User: The target is large ribosomal subunit protein uL29 from Bacteroidota.

Target sequence: MKQEDIKNLSADDLQENLAEQSANLERLRMNHSVSPLENPKQLKEVRRTVARLKTEIKKRELSAQEK

Starting antibody Fv: VH: EVQLVQSGAEVKKPGSSVKVSCKASGGSFSDYRYSWVRQAPGQGLEWMGGIILNYGLTNYAQKFQGRVTITADESTSTAYMELSSLRSEDTAVYYCAREPLIITPKDLQSWGQGTLVTVSS VL: NFMLTQPHSVSESPGKTVTISCTRSSGSIADYRLYWYQQRPGSAPTTVIYRRNYRASGVPDRFSGSIDSSSNSASLTISGLKTEDEADYYCQSTDFRLGIYVFGGGTKLTVL

Predicted complex (target, then binder):
């Protein structure tokens, strides 16, 4: 998933996608605690997706504060 | 642009299992959620479950928990749905559908053509 | 889990406007993905509205989606009704904490 796709999302779409991916991360963390060595790459991928969404939201908040 | 092509119709006996395939073209196979949806004759759409291969997440509707298994094979770009312990009320058209994990105006949900599964004694 | 409730059928004359409702039983409808699908007899469903109010590519402007948070419902509105709009319409929403999707019961639109 590319940062360019995230940059083109509306504010509402950003919040929805963040909520959904955060829920995916939470479900994956619960699976990982039961099977901690299974598929660590999947956990990293979800974490990266969440971080990208949070970064774009923060960037827009900082831009709005400067106005 | 995106095509989901499903396996052909099947006739099954009660108590047996069926496995329906859904081959995807276009886009990165693992960057999508693949869902299975069925429709009995004259009835509405019923979500059965889905898979996000890239996250290793599979979820099922409570009604089908224990009878349905959804898998995917990245090397063939194919998703699968297996339904066990078939009964006559499982006679339906089974659809696969896919949607991107991050929905954008350019990449939307798409549906396969459907697979008729008939369960008869 | 939650339910999505749709009227079983609606009807209206060509050229008029029809609205199909979809009410969510629990959780705010505004907080989750919402889709509308059209299904003609013998065909796979096709997406009409995604993410509450965005039309899918190729869908005419006379189709629109909306959300009413006070009634916890979504609406599909079809203006300038045409006979080709006669189909079954389904809403779909999620509970992404559980990773599940739910369809409404479907609405048969008849164009008189």
């Amino acid at each position: 998933m590319k940062q360019e796709d995230i940059k083109n999302l509306s504010a509402d779409d950003l919040q929805e996608n963040l909520a959904e991916q955060s829920a995916n991360l939470e479900r994956l963390r619960m699976n990982h605690s039961v099977s901690p060595l299974e598929n660590p790459k999947q956990l990293k991928e979800v974490r990266r997706t969440v971080a990208r969404l949070k970064t774009e939201i923060k960037k827009r908040e900082l831009s709005a504060q400067e106005k | 642009e995106v095509q989901l092509v499903q396996s052909g119709a099947e006739v099954k006996k009660p108590g047996s299992s069926v496995k329906v395939s859904c081959k995807a073209s276009g886009g990165s196979f693992s960057d999508y959620r693949y869902s299975w949806v069925r429709q009995a004759p004259g009835q509405g759409l019923e979500w059965m479950g889905g898979i996000i291969l890239n996250y290793g997440l599979t979820n099922y509707a409570q009604k089908f928990q224990g009878r349905v298994t959804i898998t995917a094979d990245e090397s063939t770009s194919t998703a699968y749905m297996e339904l066990s312990s078939l009964r006559s009320e499982d006679t339906a058209v089974y659809y696969c559908a896919r949607e991107p994990l991050i929905i954008t105006p350019k990449d939307l949900q798409s549906w396969g053509q459907g697979t008729l599964v008939t369960v008869s004694s | 889990n939650f339910m999505l409730t749709q009227p079983h059928s609606v009807s209206e004359s060509p050229g008029k406007t029809v609205t199909i409702s979809c009410t969510r039983s629990s959780g705010s409808i505004a907080d989750y993905r919402l889709y509308w699908y059209q299904q003609r007899p013998g065909s796979a469903p096709t997406t009409v509205i995604y993410r509450r109010n965005y039309r899918a590519s190729g869908v005419p402007d006379r189709f629109s989606g909306s959300i009413d948070s006070s009634s916890n419902s979504a609406s599909l509105t079809i203006s300038g009704l045409k006979t080709e709009d006669e189909a079954d319409y389904y809403c779909q929403s999620t509970d992404f904490r559980l990773g599940i999707y739910v369809f409404g019961g479907g609405t048969k639109l008849t164009v008189l």

Expert: Nothing here is measured; every structure and effect on binding is a model's prediction.

User: Number each chain sequentially, marking the antibody's heavy and light chains HC and LC and leaving target residues unprefixed. How would binding shift with HC Asn54 to Ile and HC Gln109 to Glu?

Expert: It is predicted to hardly shift. HC Ile54 rests against Glu45, which the Asn only grazed, while HC position 109 stays off the target. Elsewhere, some packing on Gln21 and Glu20 disappears. The starting design remains the current lead.

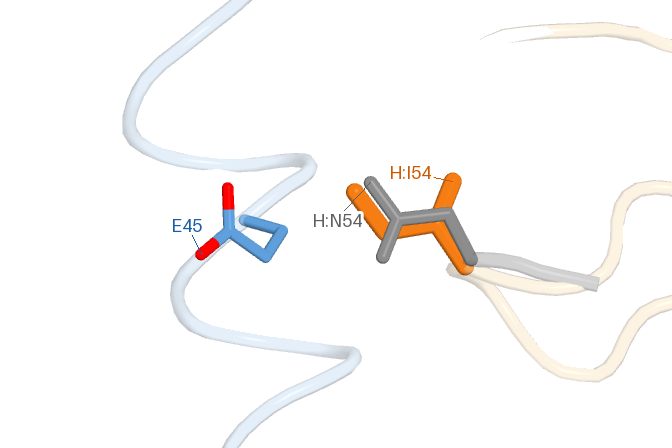
HC Asn54 to Ile beside Glu45, with the old side chain gray, the new one orange and the target blue. These views use one predicted model apiece and draw its polar contacts as dashes; the discussion ignores those that don't recur across predictions.

User: Do LC Asp31 to Asn, LC Tyr32 to His, LC Arg33 to Tyr and LC Arg97 to Ser hurt binding?

Expert: No, predicted binding is essentially unchanged, so the lead stays. LC Tyr33 replaces a salt bridge to Glu20 with hydrogen bonds to Asn17 and Glu20, while HC Arg33 picks up the bridge, possibly compensating. LC Ser97 gains a backbone hydrogen bond to Arg27, and the other two only brush Glu16.

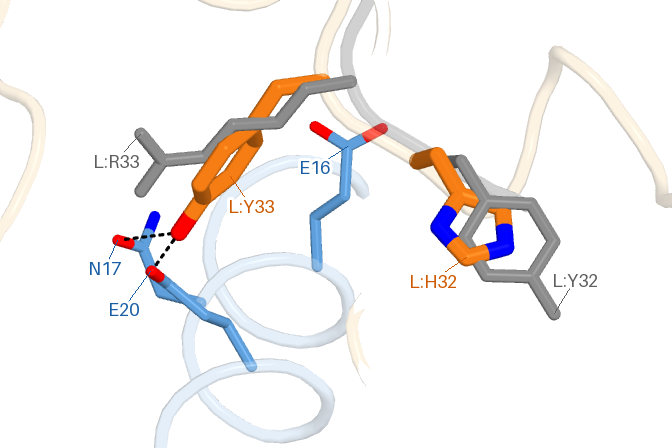
LC Arg33 to Tyr and LC Tyr32 to His, with Glu16, Asn17 and Glu20.

User: Explain briefly how HC Ile102 to Val, LC Arg51 to Met, LC Phe96 to Glu and LC Tyr101 to Phe change binding.

Expert: They erode predicted binding and are dropped. No reliable pose emerges, so the old contacts are the only clues. Met cannot keep LC Arg51's salt bridge to Asp13, and LC Glu96 would put an acid where a ring lay against Glu20.

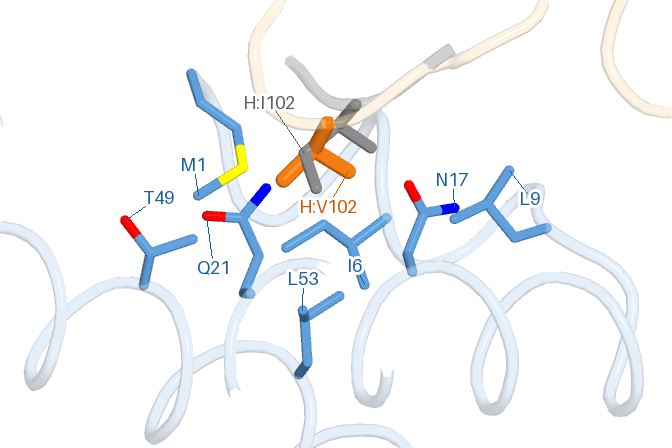
HC Ile102 to Val, with target residues including Met1, Asn17 and Gln21.

User: Is binding preserved, improved or reduced following HC Leu101 to Phe, HC Lys106 to Asp, LC Tyr32 to His and LC Leu34 to Phe?

Expert: Preserved, in the prediction. HC Phe101 loses the Leu's backbone hydrogen bond to Gln21 and only skims the surface, so its bulk seems to add little. The other positions make little or no contact before or after. The lead stands.

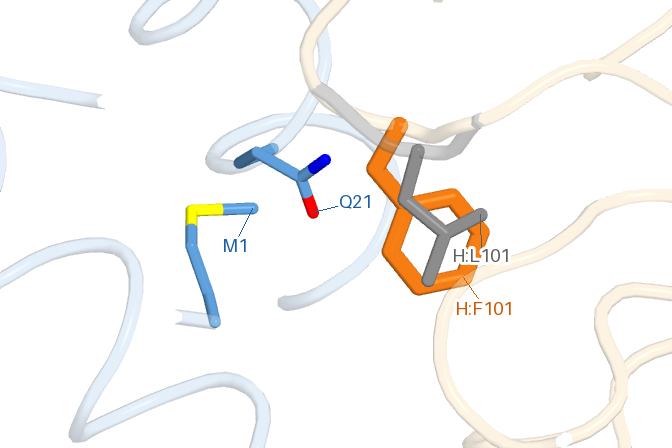
HC Leu101 to Phe, with Met1 and Gln21.

User: Can I order HC Tyr55 to Leu with HC Asn59 to Gln without worrying about losing binding?

Expert: No, binding is expected to drop, so keep the lead. HC Tyr55 hydrogen-bonds to Gln21 and lies against Asn24 and Val46, while HC Asn59 hydrogen-bonds to Arg27. Losing the ring and hydroxyl could explain the drop, but the variant's pose is uncertain and neither mutation is isolated.

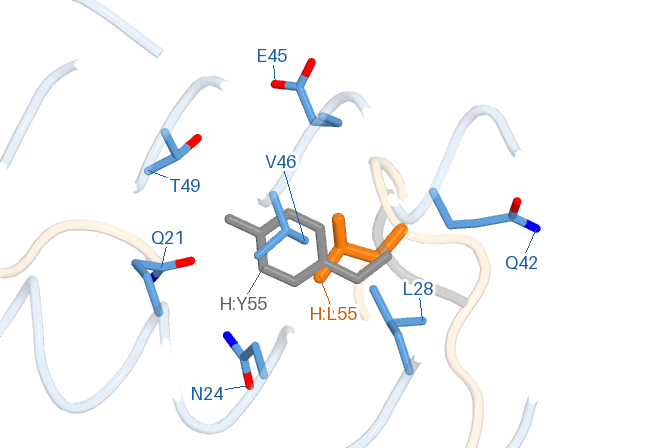
HC Tyr55 to Leu, with target residues including Gln21, Asn24 and Val46.

User: Verdict on HC Leu53 to Asp, HC Tyr55 to Gly, HC Ile102 to Val and LC Phe96 to Leu?

Expert: Strongly detrimental in the model, and discarded. The variant cannot be placed confidently. HC Tyr55, HC Ile102 and LC Phe96 all press against the target in the lead, so shrinking them together probably strips away much of the packing.

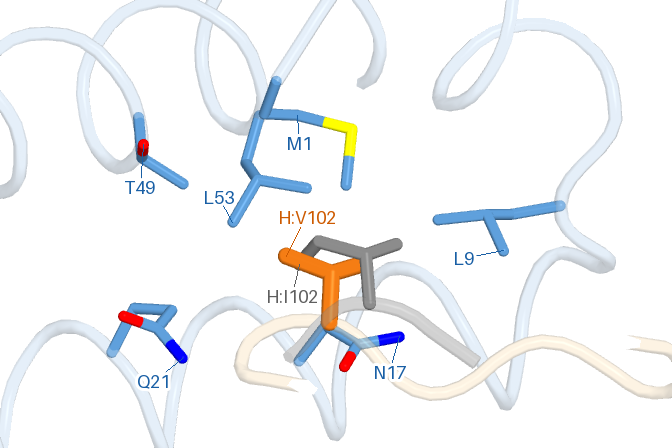
HC Ile102 to Val, with target residues including Met1, Leu9 and Gln21.

User: How would binding shift with HC Ser28 to Ile and HC Pro105 to Ser?

Expert: It is predicted to strengthen, making this the current lead. Neither position holds a steady target contact before or after, so contacts do not explain the gain.

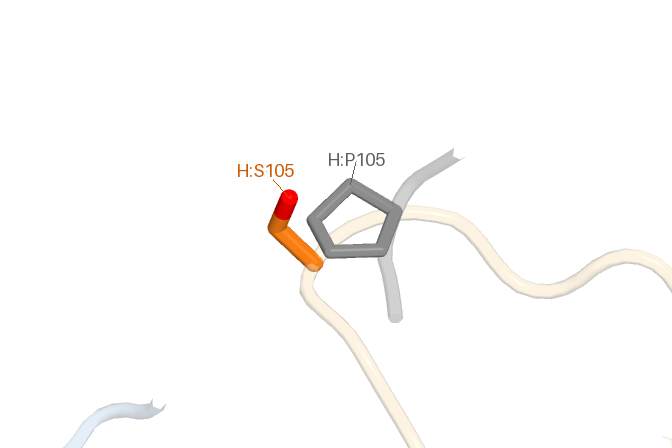
HC Pro105 to Ser, with no target residue near enough to draw.

User: Do HC Asn59 to Thr, HC Pro100 to Arg, HC Thr104 to Ser and LC Phe96 to Trp hurt binding?

Expert: No, they help predicted binding, and all four carry forward. HC Arg100 brings a positive charge just within reach of Asp5, and HC Arg33 gains a salt bridge to Glu20. LC Trp96 still covers Glu20 and Ala23. Better charge pairing may outweigh the lost hydrogen bonds to Arg27 and HC Thr104's lost packing on Asp5.

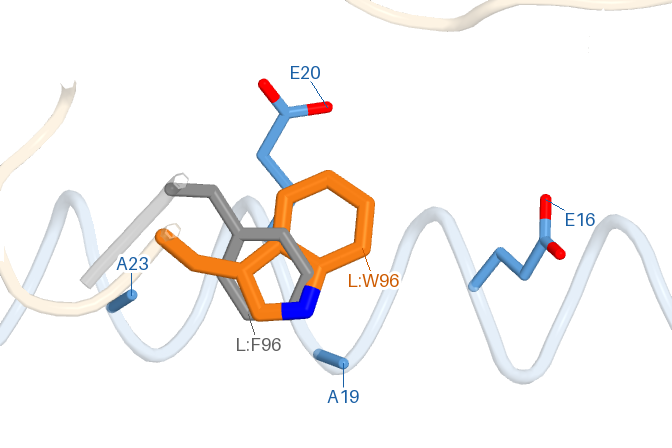
LC Phe96 to Trp, with Glu16, Ala19, Glu20 and Ala23.

User: Explain briefly how HC Leu53 to Asn, HC Gly56 to Asn, HC Leu57 to Lys and HC Leu101 to Ser change binding.

Expert: They sharply erode predicted binding and are not kept. HC Leu57 sat against Asn24, Arg27 and Leu28, where Lys might both spoil hydrophobic packing and repel Arg27. With several mutations and no dependable pose, that remains an inference.

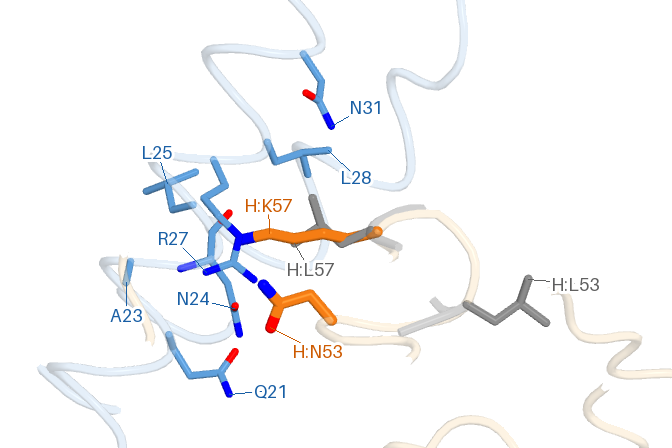
HC Leu57 to Lys and HC Leu53 to Asn, laid onto the earlier design's pose, with target residues including Asn24, Arg27 and Leu28.

User: Is binding preserved, improved or reduced following HC Asn54 to Ser, HC Arg100 to Thr, LC Arg52 to Ile and LC Tyr101 to Leu?

Expert: Reduced, the model predicts, so the lead stays. LC Arg52's salt bridge to Glu16 vanishes, as do the faint contacts of HC Arg100 with Asp5 and LC Tyr101 with Glu20. Removing two positive charges facing an acidic surface is a plausible cause.

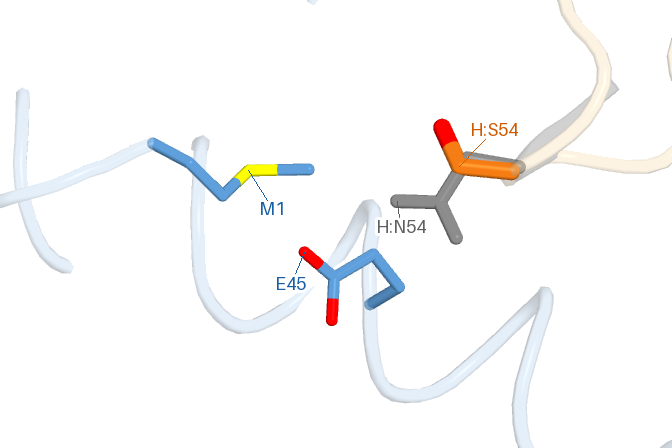
HC Asn54 to Ser, with Met1 and Glu45.

User: Can I order HC Asn54 to Ile, HC Leu101 to Val, HC Ile103 to Val and HC Asp107 to Ser without worrying about losing binding?

Expert: Yes, predicted binding improves, and this becomes the current lead. HC Val101 adds packing on Met1, and the two valines retain the backbone hydrogen bonds to Gln21 and Asn17. HC Ile54 settles against Glu45, though it also did so in the neutral first step. HC Ser107 makes no steady contact. No single mutation can take the credit.

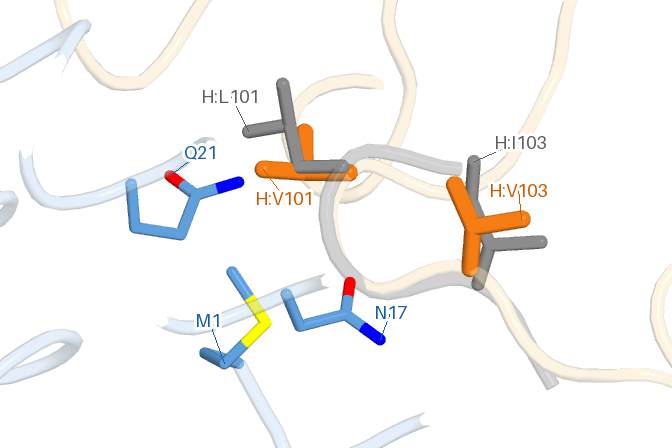
HC Leu101 to Val and HC Ile103 to Val, with Met1, Asn17 and Gln21.

User: Verdict on HC Ser105 to Glu, LC Tyr32 to His, LC Arg97 to Ser and LC Tyr101 to Asp?

Expert: Neutral for modelled binding, and not adopted. HC Glu105 keeps the backbone hydrogen bond to Asp13 that the Ser now makes. Glu20 loses its hydrogen bond from LC Tyr101 and its salt bridge with HC Arg33; the contacts do not explain why this costs so little.

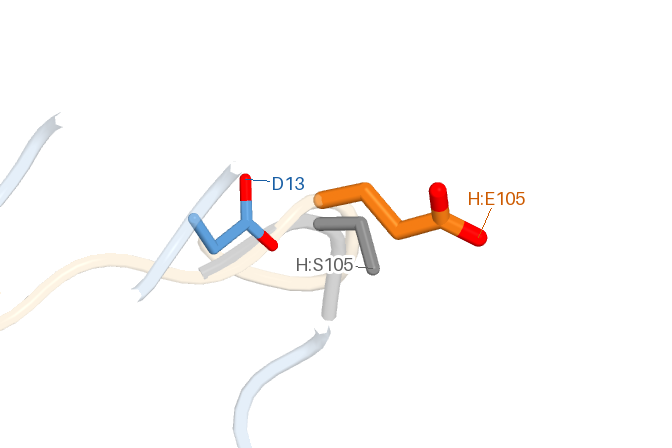
HC Ser105 to Glu, with Asp13.

User: How would binding shift with LC Arg33 to Phe, LC Trp96 to Phe, LC Arg97 to Ser and LC Tyr101 to Trp?

Expert: It is predicted to weaken, so the lead holds. LC Phe33 still lies against Glu16 and Glu20 but loses both salt bridges and, unlike the earlier Tyr, has no hydroxyl that might compensate. LC Phe96 also covers less of the helix, and LC Trp101 loses the hydrogen bond to Glu20.

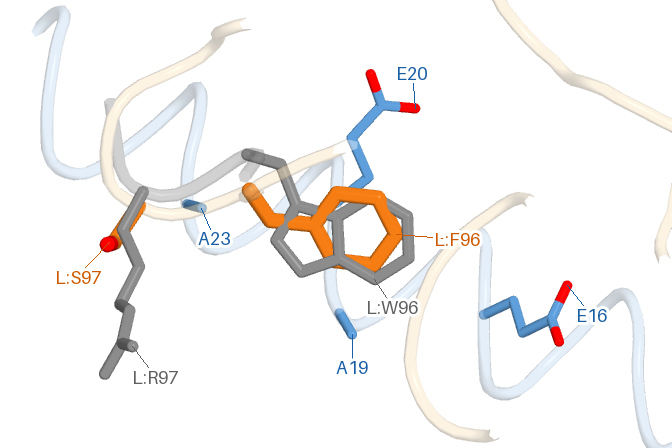
LC Trp96 to Phe and LC Arg97 to Ser, with Glu16, Ala19, Glu20 and Ala23.

User: Do LC Tyr32 to Ala, LC Arg33 to Leu, LC Leu98 to Ile and LC Gly99 to Leu hurt binding?

Expert: Yes, they badly hurt predicted binding and are discarded. LC Leu33 gives up the salt bridges to Glu16 and Glu20, and HC Thr59 loses a hydrogen bond it now makes to Arg27. New packing by LC Leu99 on Ala23, Asn24 and Arg27 apparently cannot compensate.

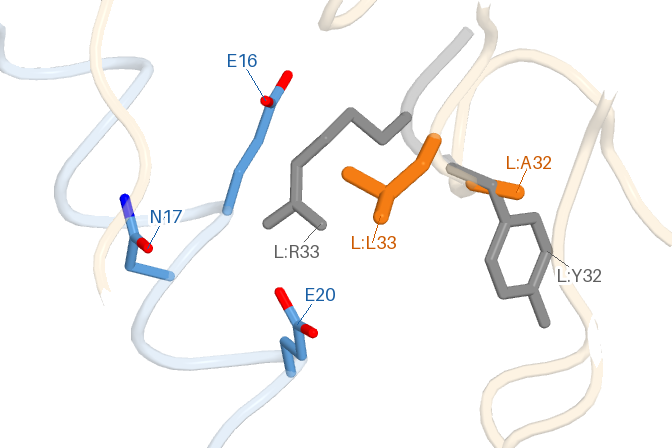
LC Arg33 to Leu and LC Tyr32 to Ala, with Glu16, Asn17 and Glu20.

User: Explain briefly how HC Ser105 to Val and LC Arg33 to Asp change binding.

Expert: They severely erode computed binding, and the lead stays. LC Asp33 puts a negative charge beside Glu16 and Glu20, probably turning attraction into repulsion. HC Val105 also loses the backbone hydrogen bond to Asp13, so both may contribute.

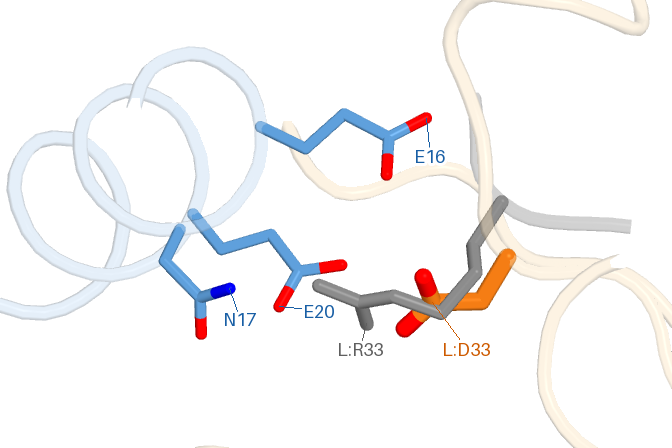
LC Arg33 to Asp, with Glu16, Asn17 and Glu20.

User: Which design is best overall?

Expert: The lead from step eleven, which also carries the mutations from steps seven and eight. It is predicted to bind far better than the start, with moderate confidence in its interface.

Final sequence: VH: EVQLVQSGAEVKKPGSSVKVSCKASGGIFSDYRYSWVRQAPGQGLEWMGGIILIYGLTTYAQKFQGRVTITADESTSTAYMELSSLRSEDTAVYYCARERVIVSSKSLQSWGQGTLVTVSS VL: NFMLTQPHSVSESPGKTVTISCTRSSGSIADYRLYWYQQRPGSAPTTVIYRRNYRASGVPDRFSGSIDSSSNSASLTISGLKTEDEADYYCQSTDWRLGIYVFGGGTKLTVL

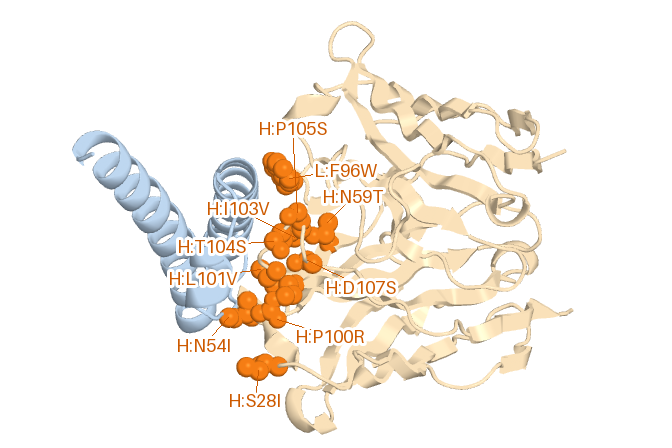
The final complex, with the target pale blue, the binder pale orange and side chains that differ from the start as orange spheres.

User: What does this target want from a binder?

Expert: The predictions favor positive charges facing its acidic residues: LC Arg33, LC Arg51, LC Arg52 and HC Arg33 along the helical strip of Asp13, Glu16 and Glu20, plus HC Arg100 at Asp5. A hydrogen-bonding Tyr at LC position 33 is tolerated in one combination.

They also favor large aromatics, with HC Tyr55 against Gln21, Asn24 and Val46, and LC Trp96 across Ala19, Glu20 and Ala23. Aliphatic side chains complete the packing: HC Ile54 on Glu45, HC Leu57 on Asn24 and Arg27, and HC Val101 and HC Ile102 on Met1. That last loop also makes backbone hydrogen bonds to Asp13, Asn17 and Gln21.

The predictions disfavor acidic or purely hydrophobic residues in place of those LC arginines, smaller side chains at HC position 55, Lys at HC position 57 and nonaromatic residues at LC position 96. Because every step combines mutations, each preference is an inference.